The target is a DUF1805 domain-containing protein from the Terrabacteria group.

Target sequence: MKDIIVKGVKYEGIEIELPKTTLLIIKGKKGFIMCGALNVDVYNTPNMLERNVICASVRGVRTFDDMLNANIYDLSNGMKALGAYKGMRVDEALVYIS

Starting nanobody, numbered sequentially along the chain: QVQLVESGGGLAQAGGSLRLSCAASGRIDSRLRFAWFRQPPGKEREFVAAGGGSDGSTYYADSVKGRFTISRDNAKNTVYLQMNSLKPEDTAVYYCAAVRNLYSTDPELYKYWGQGTQVTVSS

In silico complex, binder last:
Amino acid sequence: MKDIIVKGVKYEGIEIELPKTTLLIIKGKKGFIMCGALNVDVYNTPNMLERNVICASVRGVRTFDDMLNANIYDLSNGMKALGAYKGMRVDEALVYIS
Amino acid sequence: QVQLVESGGGLAQAGGSLRLSCAASGRIDSRLRFAWFRQPPGKEREFVAAGGGSDGSTYYADSVKGRFTISRDNAKNTVYLQMNSLKPEDTAVYYCAAVRNLYSTDPELYKYWGQGTQVTVSS
């Protein structure tokens, strides 16, 4: 796991190399942001809503710095409740997962 | 699209000081973040300091905290490493590195690298 520091806050960068693809996750204390492999809709199903998962996805990224420059493609209801939204810059959204 | 050139390395005595410079050129913007790494003889590259970004944050390895200071001159697009109270253990090739939007102690997250400058500290 790799440390990622943004505006004085430490996040965990998790890189998982799989056959023909690589998963990228920026993990905070409250939630996470993942590359385009994340299906956020799983966390918005009735049986998952009580968990209040705070997460978002981004697309078209290959590195953690690209993720920070990207915009939220989709997000969980838990993250929306905190004030995040589709199209929000990831580097601004980190406050909600910290 | 970003080039980094280190300078200011050389020979120093224990207890002495050196100031390293890292001149950045190419596509420079406010999102760039900088770090210094070093490679001691026969060892892997290790983190020294991070900073020089527009957010004013600085981070130091425990082995250099209180002795080294990272800073930036925005007018010159140059990042400095002021190295005080030098020890023989500080002997290494020092590298400047940069990446946008983040800092890390892991060299793999940095996208742009200089060629390195040798620092040798004699006892």
């Amino acid at each position: 796991m790799k440390d990622i520091i943004v505006k004085g806050v430490k996040y965990e960068g998790i890189e998982i190399e799989l056959p023909k693809t690589t998963l990228l996750i920026i993990k905070g204390k409250k939630g996470f942001i993942m590359c385009g492999a994340l299906n956020v809709d799983v966390y918005n199903t009735p049986n998952m809503l009580e968990r209040n998962v705070i997460c978002a996805s981004v697309r078209g990224v290959r590195t953690f710095d690209d993720m920070l420059n990207a915009n939220i493609y989709d997000l969980s209801n838990g993250m929306k409740a905190l004030g995040a939204y589709k199209g929000m810059r990831v580097d601004e959204a980190l406050v909600y997962i910290s | 699209q970003v080039q980094l050139v280190e300078s200011g390395g050389g020979l120093a005595q224990a207890g002495g000081s050196l100031r390293l410079s890292c001149a950045a050129s190419g596509r420079i913007d406010s999102r760039l973040r900088f770090a210094w790494f070093r490679q001691p003889p026969g060892k892997e590259r290790e983190f020294v300091a991070a900073g020089g970004g527009s957010d004013g944050s600085t981070y130091y390895a425990d082995s250099v905290k209180g002795r080294f200071t990272i800073s930036r001159d925005n007018a010159k697009n140059t990042v400095y490493l002021q190295m005080n109270s030098l020890k023989p253990e500080d002997t290494a090739v020092y590298y400047c590195a940069a990446v946008r939007n983040l800092y890390s102690t892991d060299p793999e997250l940095y996208k742009y690298w200089g060629q390195g400058t040798q620092v040798t500290v004699s006892s």

All structures and binding effects here are computed predictions, and none has been measured.

## Candidate 1: R100→L

The modeled complex suggests that R100→L greatly loosens binding versus the template, meaning the best design so far, here the starting nanobody. Both arginine and leucine at this CDR3 position only graze target D65, so the contacts do not explain the loss. The arginine may support the loop's shape or complement nearby acidic residues.

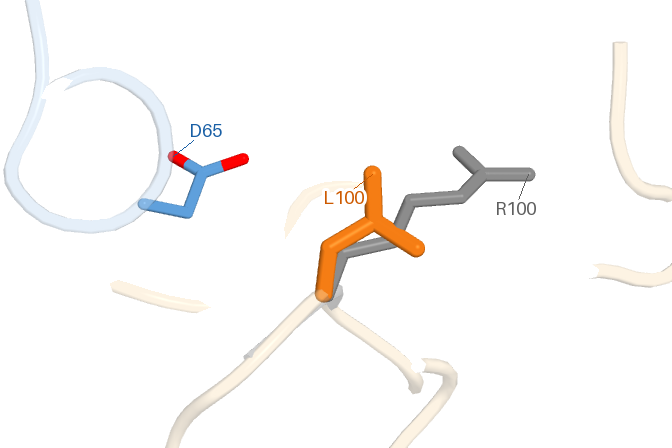
R100→L beside target D65, with the old side chain in gray, the new one in orange and the target in blue. The close-ups each come from a single predicted structure, whose polar contacts are dashed; a bond that most other predictions lack is treated as absent in the text.

## Candidate 2: L102→V

Taken on its own, L102→V appears to strongly disfavor predicted binding. In the template, CDR3 residue L102 rests against target I4, F64, D65 and L68, a mostly hydrophobic patch where a strand meets a helix. The variant cannot be placed reliably on the target. Valine is shorter and branches nearer the backbone, so it may fail to fill this patch.

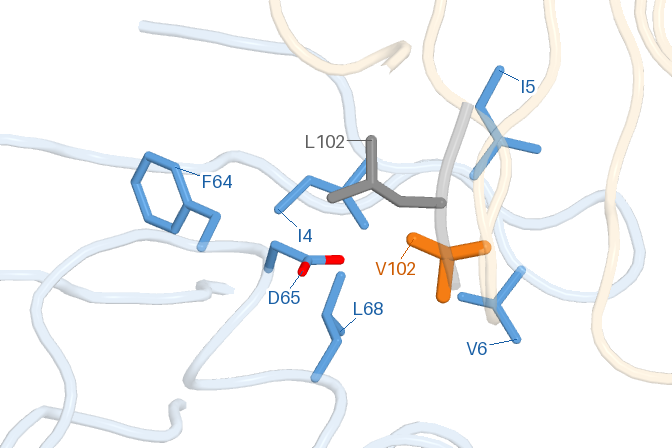
L102→V among target I4, F64, D65 and L68.

## Candidate 3: S104→R

By the model's reckoning, the S104→R variant is a far weaker binder than the template. S104, in CDR3, hydrogen-bonds to both the backbone and the side chain of target D3. Arginine could in principle pair with that aspartate, but the variant has no dependable binding geometry. A short hydroxyl side chain probably fits where a long, charged one cannot.

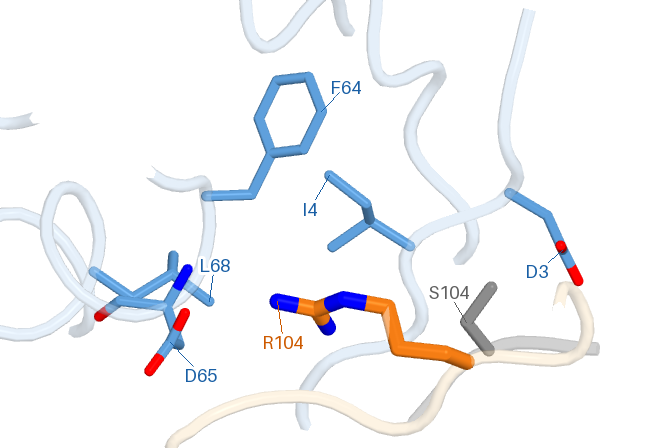
S104→R, laid onto the template's pose, with target D3, I4 and F64.

## Candidate 4: Y59→S and E108→V

Given Y59→S and E108→V, the model would expect sharply diminished binding. In the template, CDR2 residue Y59 lies against target I5 and hydrogen-bonds to the backbone of target G8, while CDR3 residue E108 forms a salt bridge with target K2. The variant's placement is uncertain. Losing the ring, the charge or both could be responsible.

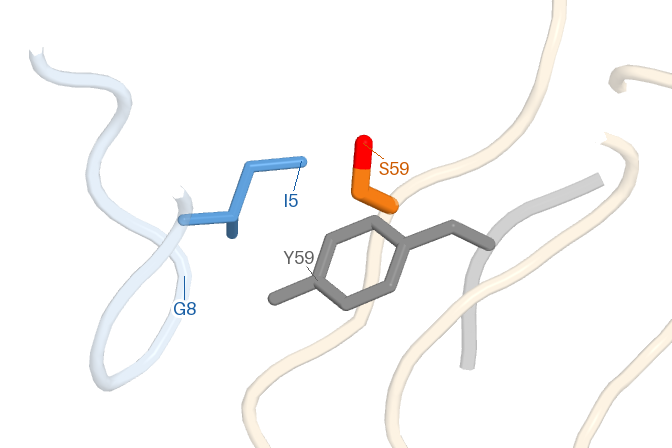
Y59→S with target I5 and G8.

## Candidate 5: V99→H and T105→K

Next to the template, the variant with V99→H and T105→K is predicted to bind much worse. Within CDR3, V99 leans on target D65, and T105 hydrogen-bonds to target D3 through both its backbone and its hydroxyl. No reliable complex emerges for the variant. Lysine may disrupt the close fit around D3, though the histidine could also contribute.

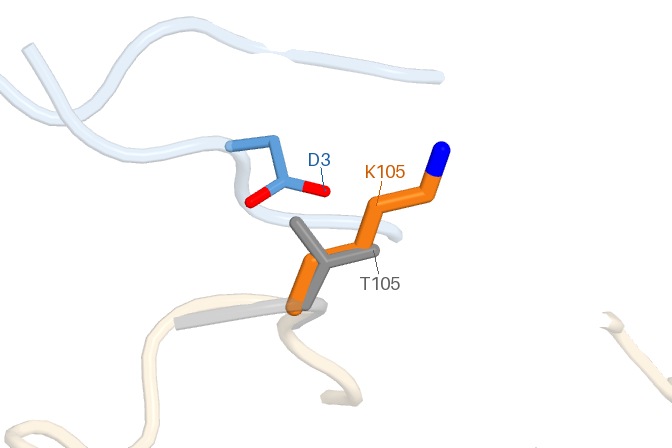
T105→K, superimposed on the template's pose, beside target D3.

## Candidate 6: Y103→F and E108→T

Predicted binding with Y103→F and E108→T worsens greatly. CDR3 residue Y103 makes a backbone-to-backbone hydrogen bond with target I5, and binder E108 pairs with target K2. The mutations remove the tyrosine's hydroxyl and the negative charge, and the resulting orientation is too uncertain to interpret. This pair alone cannot show which loss matters.

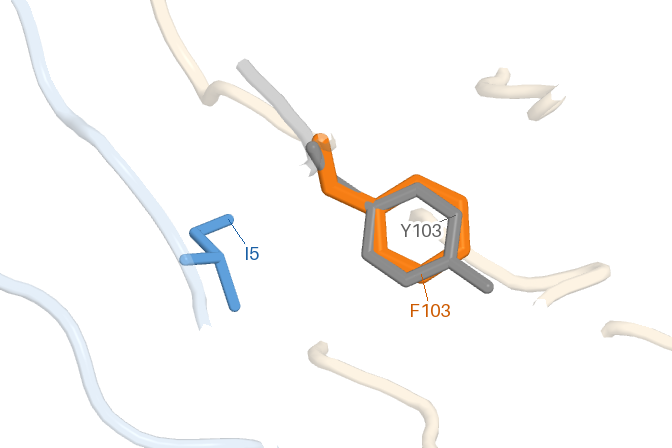
Y103→F beside target I5.

## Candidate 7: L102→N

The modeled complex suggests that L102→N leaves binding far looser than the template's. Asparagine is close to leucine in size, but it would bring a polar amide to the nonpolar side chains of target I4, F64 and L68. The variant finds no convincing fit. Together with the valine result, this suggests that the position needs both reach and hydrophobicity.

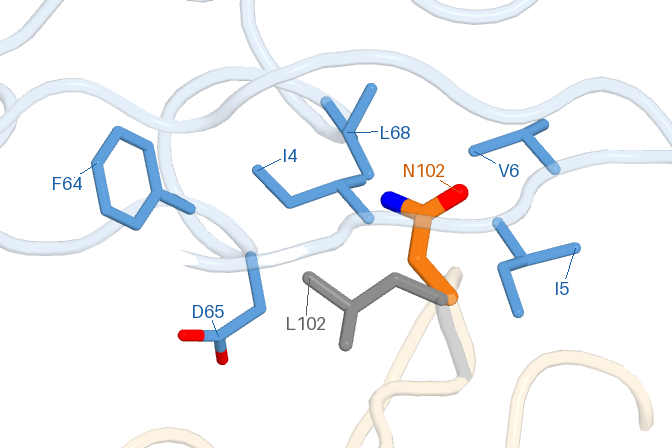
L102→N, laid onto the template's pose, among target I4, F64, D65 and L68.

## Candidate 8: R31→H

By itself, R31→H appears to weigh heavily against binding in the model. CDR1 residue R31 hydrogen-bonds to target N69, although it also sits near the like charge of target R89. The histidine variant cannot be positioned with confidence. Any relief from repulsion seems outweighed, perhaps because the shorter side chain cannot reach N69.

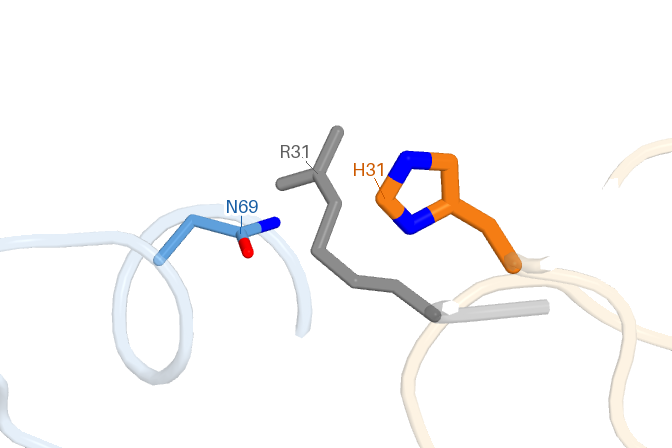
R31→H beside target N69.

## Candidate 9: D55→A and Y103→L

By the model's reckoning, the variant with D55→A and Y103→L is a much weaker binder than the template. D55, in CDR2, only brushes target K7, and binder Y103 holds target I5 through a backbone bond that leucine could also make. With no trustworthy structure for the variant, the contacts leave this loss unexplained.

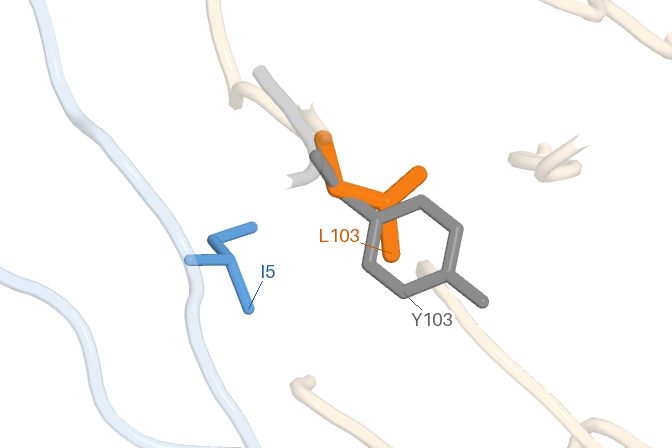
Y103→L beside target I5.

## Candidate 10: L109→Y

Given L109→Y, the model would expect greatly diminished binding. In the template, CDR3 residue L109 nestles against target K2, I4 and F64, sharing part of the patch that binder L102 occupies. The variant's binding mode is unresolved. A rigid, hydroxyl-tipped ring may be too bulky for this space.

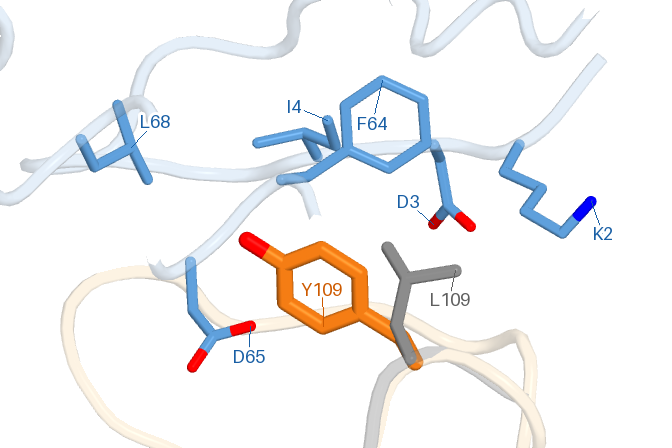
L109→Y, overlaid on the template's pose, with target K2, I4 and F64.

## Candidate 11: S57→L and Y103→F

Next to the template, the variant with S57→L and Y103→F is computed to bind far worse. S57, in CDR2, has only marginal contact with target G8, while binder Y103 bonds to the backbone of target I5. The variant yields no reliable arrangement. This is another loss involving binder position 103, but a second mutation again obscures the cause.

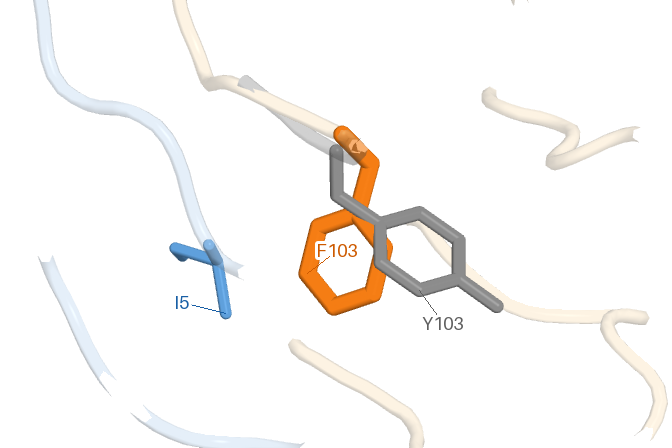
Y103→F next to target I5.

## Candidate 12: S57→L

Predicted binding with S57→L improves, and this variant becomes the template. Where serine skims target G8, leucine lies against target K7, plausibly using the hydrocarbon stretch of the lysine as a nonpolar surface. Candidate 11 differs from this one only by Y103→F, which ties its large loss to that mutation.

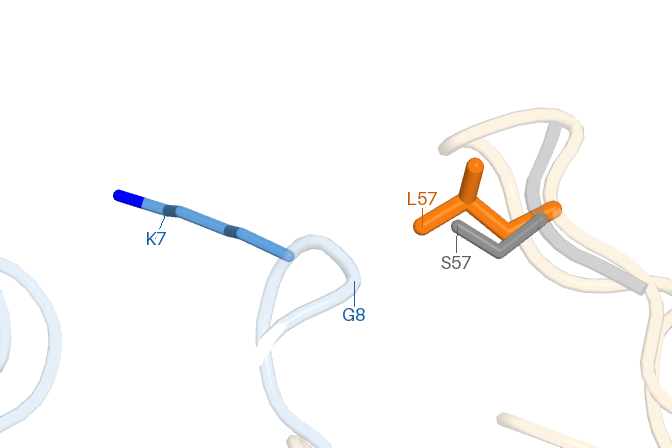
S57→L with target K7 and G8.

## Candidate 13: V99→I and Y103→F

The modeled complex suggests that V99→I with Y103→F loosens binding versus the new template. Binder I99 still rests on target D65, F103 keeps the backbone bond to target I5, and D106 even gains a salt bridge with target K2. These contacts do not account for the decline. Y103→F is the likelier cause given its earlier effect, perhaps because the hydroxyl helps organize CDR3.

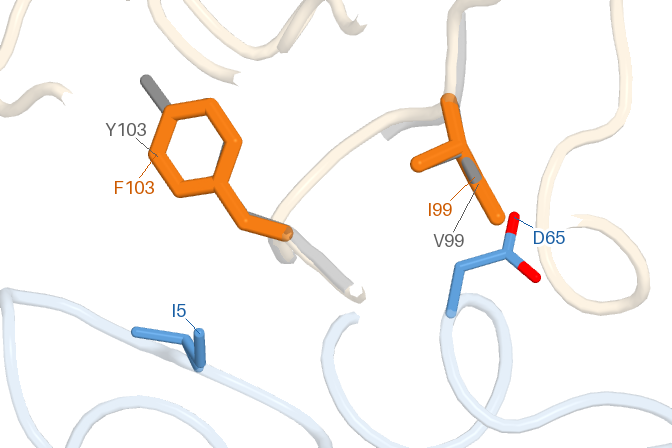
V99→I and Y103→F with target I5 and D65.

## Candidate 14: L102→F and D106→Q

Taken together, L102→F and D106→Q appear to favor predicted binding, and both join L57 in the template. Binder F102 meets target I4, F64, D65 and L68 as leucine does, and its larger ring may fill the patch better. Q106, also in CDR3, keeps the contact with target K2 and adds target M1. Neither mutation can be credited separately.

The gain comes despite lost salt bridges from binder E108 to target K2 and from binder K111 to target D66. Binder L109 also loses contact with target I4.

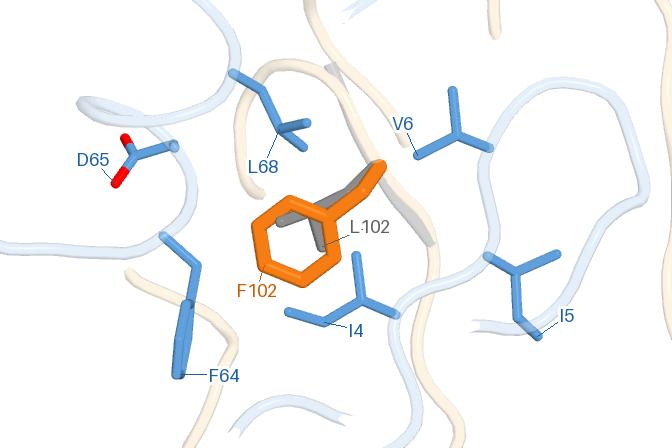
L102→F among target I4, F64, D65 and L68.

## Candidate 15: Y103→I and K111→N

By the model's reckoning, the variant with Y103→I and K111→N is a weaker binder than the template. I103 retains the backbone bond to target I5 and adds packing against it. N111, in CDR3, hydrogen-bonds to target D65, which the template's lysine scarcely reaches. The added contacts do not explain a loss; the missing tyrosine ring or positive charge may matter more.

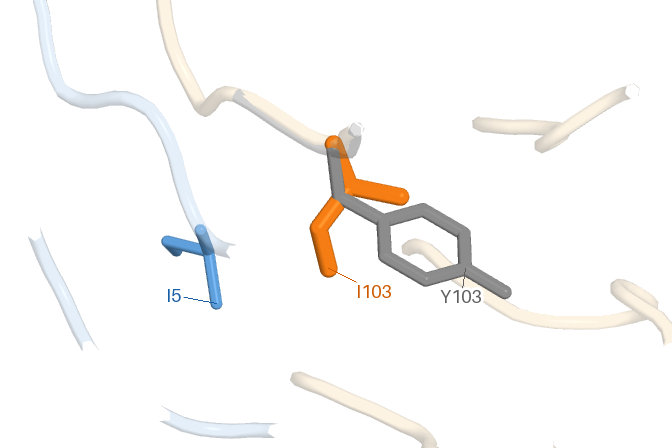
Y103→I beside target I5.

## Candidate 16: R31→G and Y59→W

Given R31→G and Y59→W, the model would expect severely diminished binding. Glycine gives up the hydrogen bond to target N69 and makes no lasting contact. Tryptophan covers target I5 and G8 but lacks tyrosine's hydrogen bond to the G8 backbone. Binder N101 also loses its bond to the backbone of target D65. The combined loss of polar anchors is a plausible cause.

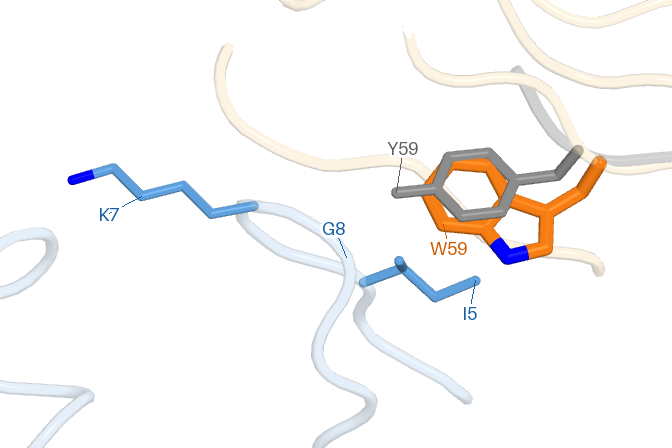
Y59→W with target I5, K7 and G8.

## Candidate 17: N101→L and E108→D

Next to the template, the variant with N101→L and E108→D is predicted to bind better, and both mutations are kept. In CDR3, L101 gives up asparagine's hydrogen bond to the backbone of target D65, stays against target L68 and extends to target N69. D108 restores the salt bridge to target K2, despite lying near the like charge of target E15. Binder K111 also regains its bridge to target D66. Wider packing, better charge pairing or both may underlie the gain.

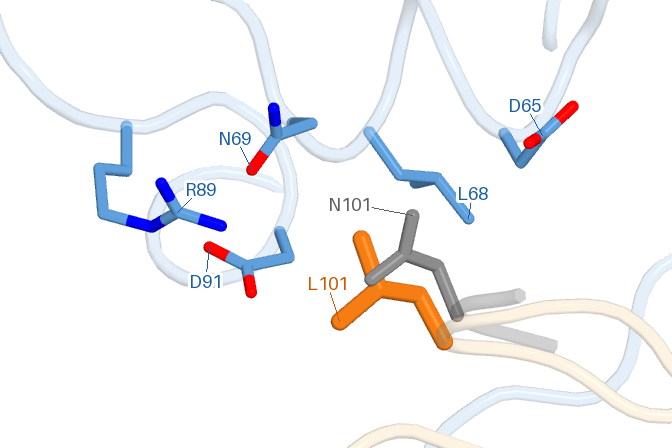
N101→L with target D65, L68 and N69.

## The resulting design

Candidate 17 is the best design overall, with far better predicted binding than the starting nanobody and a confidently modeled interface. It carries S57→L, N101→L, L102→F, D106→Q and E108→D.

Final sequence: QVQLVESGGGLAQAGGSLRLSCAASGRIDSRLRFAWFRQPPGKEREFVAAGGGSDGLTYYADSVKGRFTISRDNAKNTVYLQMNSLKPEDTAVYYCAAVRLFYSTQPDLYKYWGQGTQVTVSS

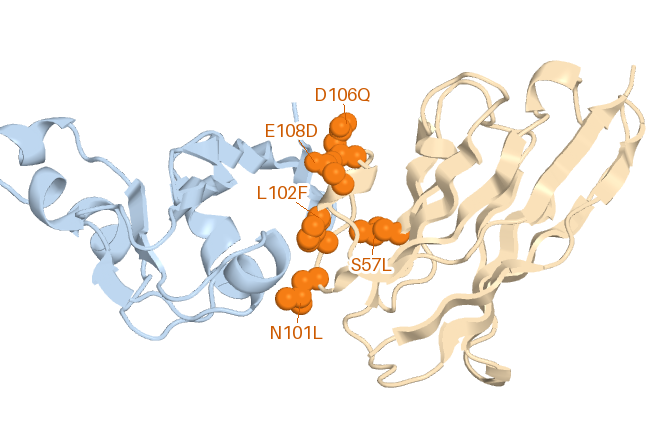
The final complex, with the target in pale blue, the binder in pale orange and the side chains that differ from the start as orange spheres.

## What this target wants

The predictions favor a CDR3 that covers the hydrophobic patch of target I4, F64 and L68 while hydrogen-bonding along the strand at D3 and I5. Binder position 102 suits a large nonpolar residue, leucine or phenylalanine, whereas valine and asparagine fare badly. Leucines at 101 and 109 flank it, and tyrosine at 109 is disfavored. The small hydroxyl residues S104 and T105 hold target D3, and variants with long basic side chains there lose heavily.

Around this core, the favored design pairs an acid at binder 108 with target K2 and a lysine at binder 111 with target D65 and D66. Leucine at binder 57, against target K7, is the only gain traced to a single mutation. Binder R31 is best kept for its reach to target N69, and binder Y59 for its contact with target I5, although Y59 is only ever changed alongside another residue.

The predictions also favor keeping binder R100 and Y103, which matter more than their contacts suggest. Every variant that replaces Y103 falls behind its template, even when only the hydroxyl is removed there.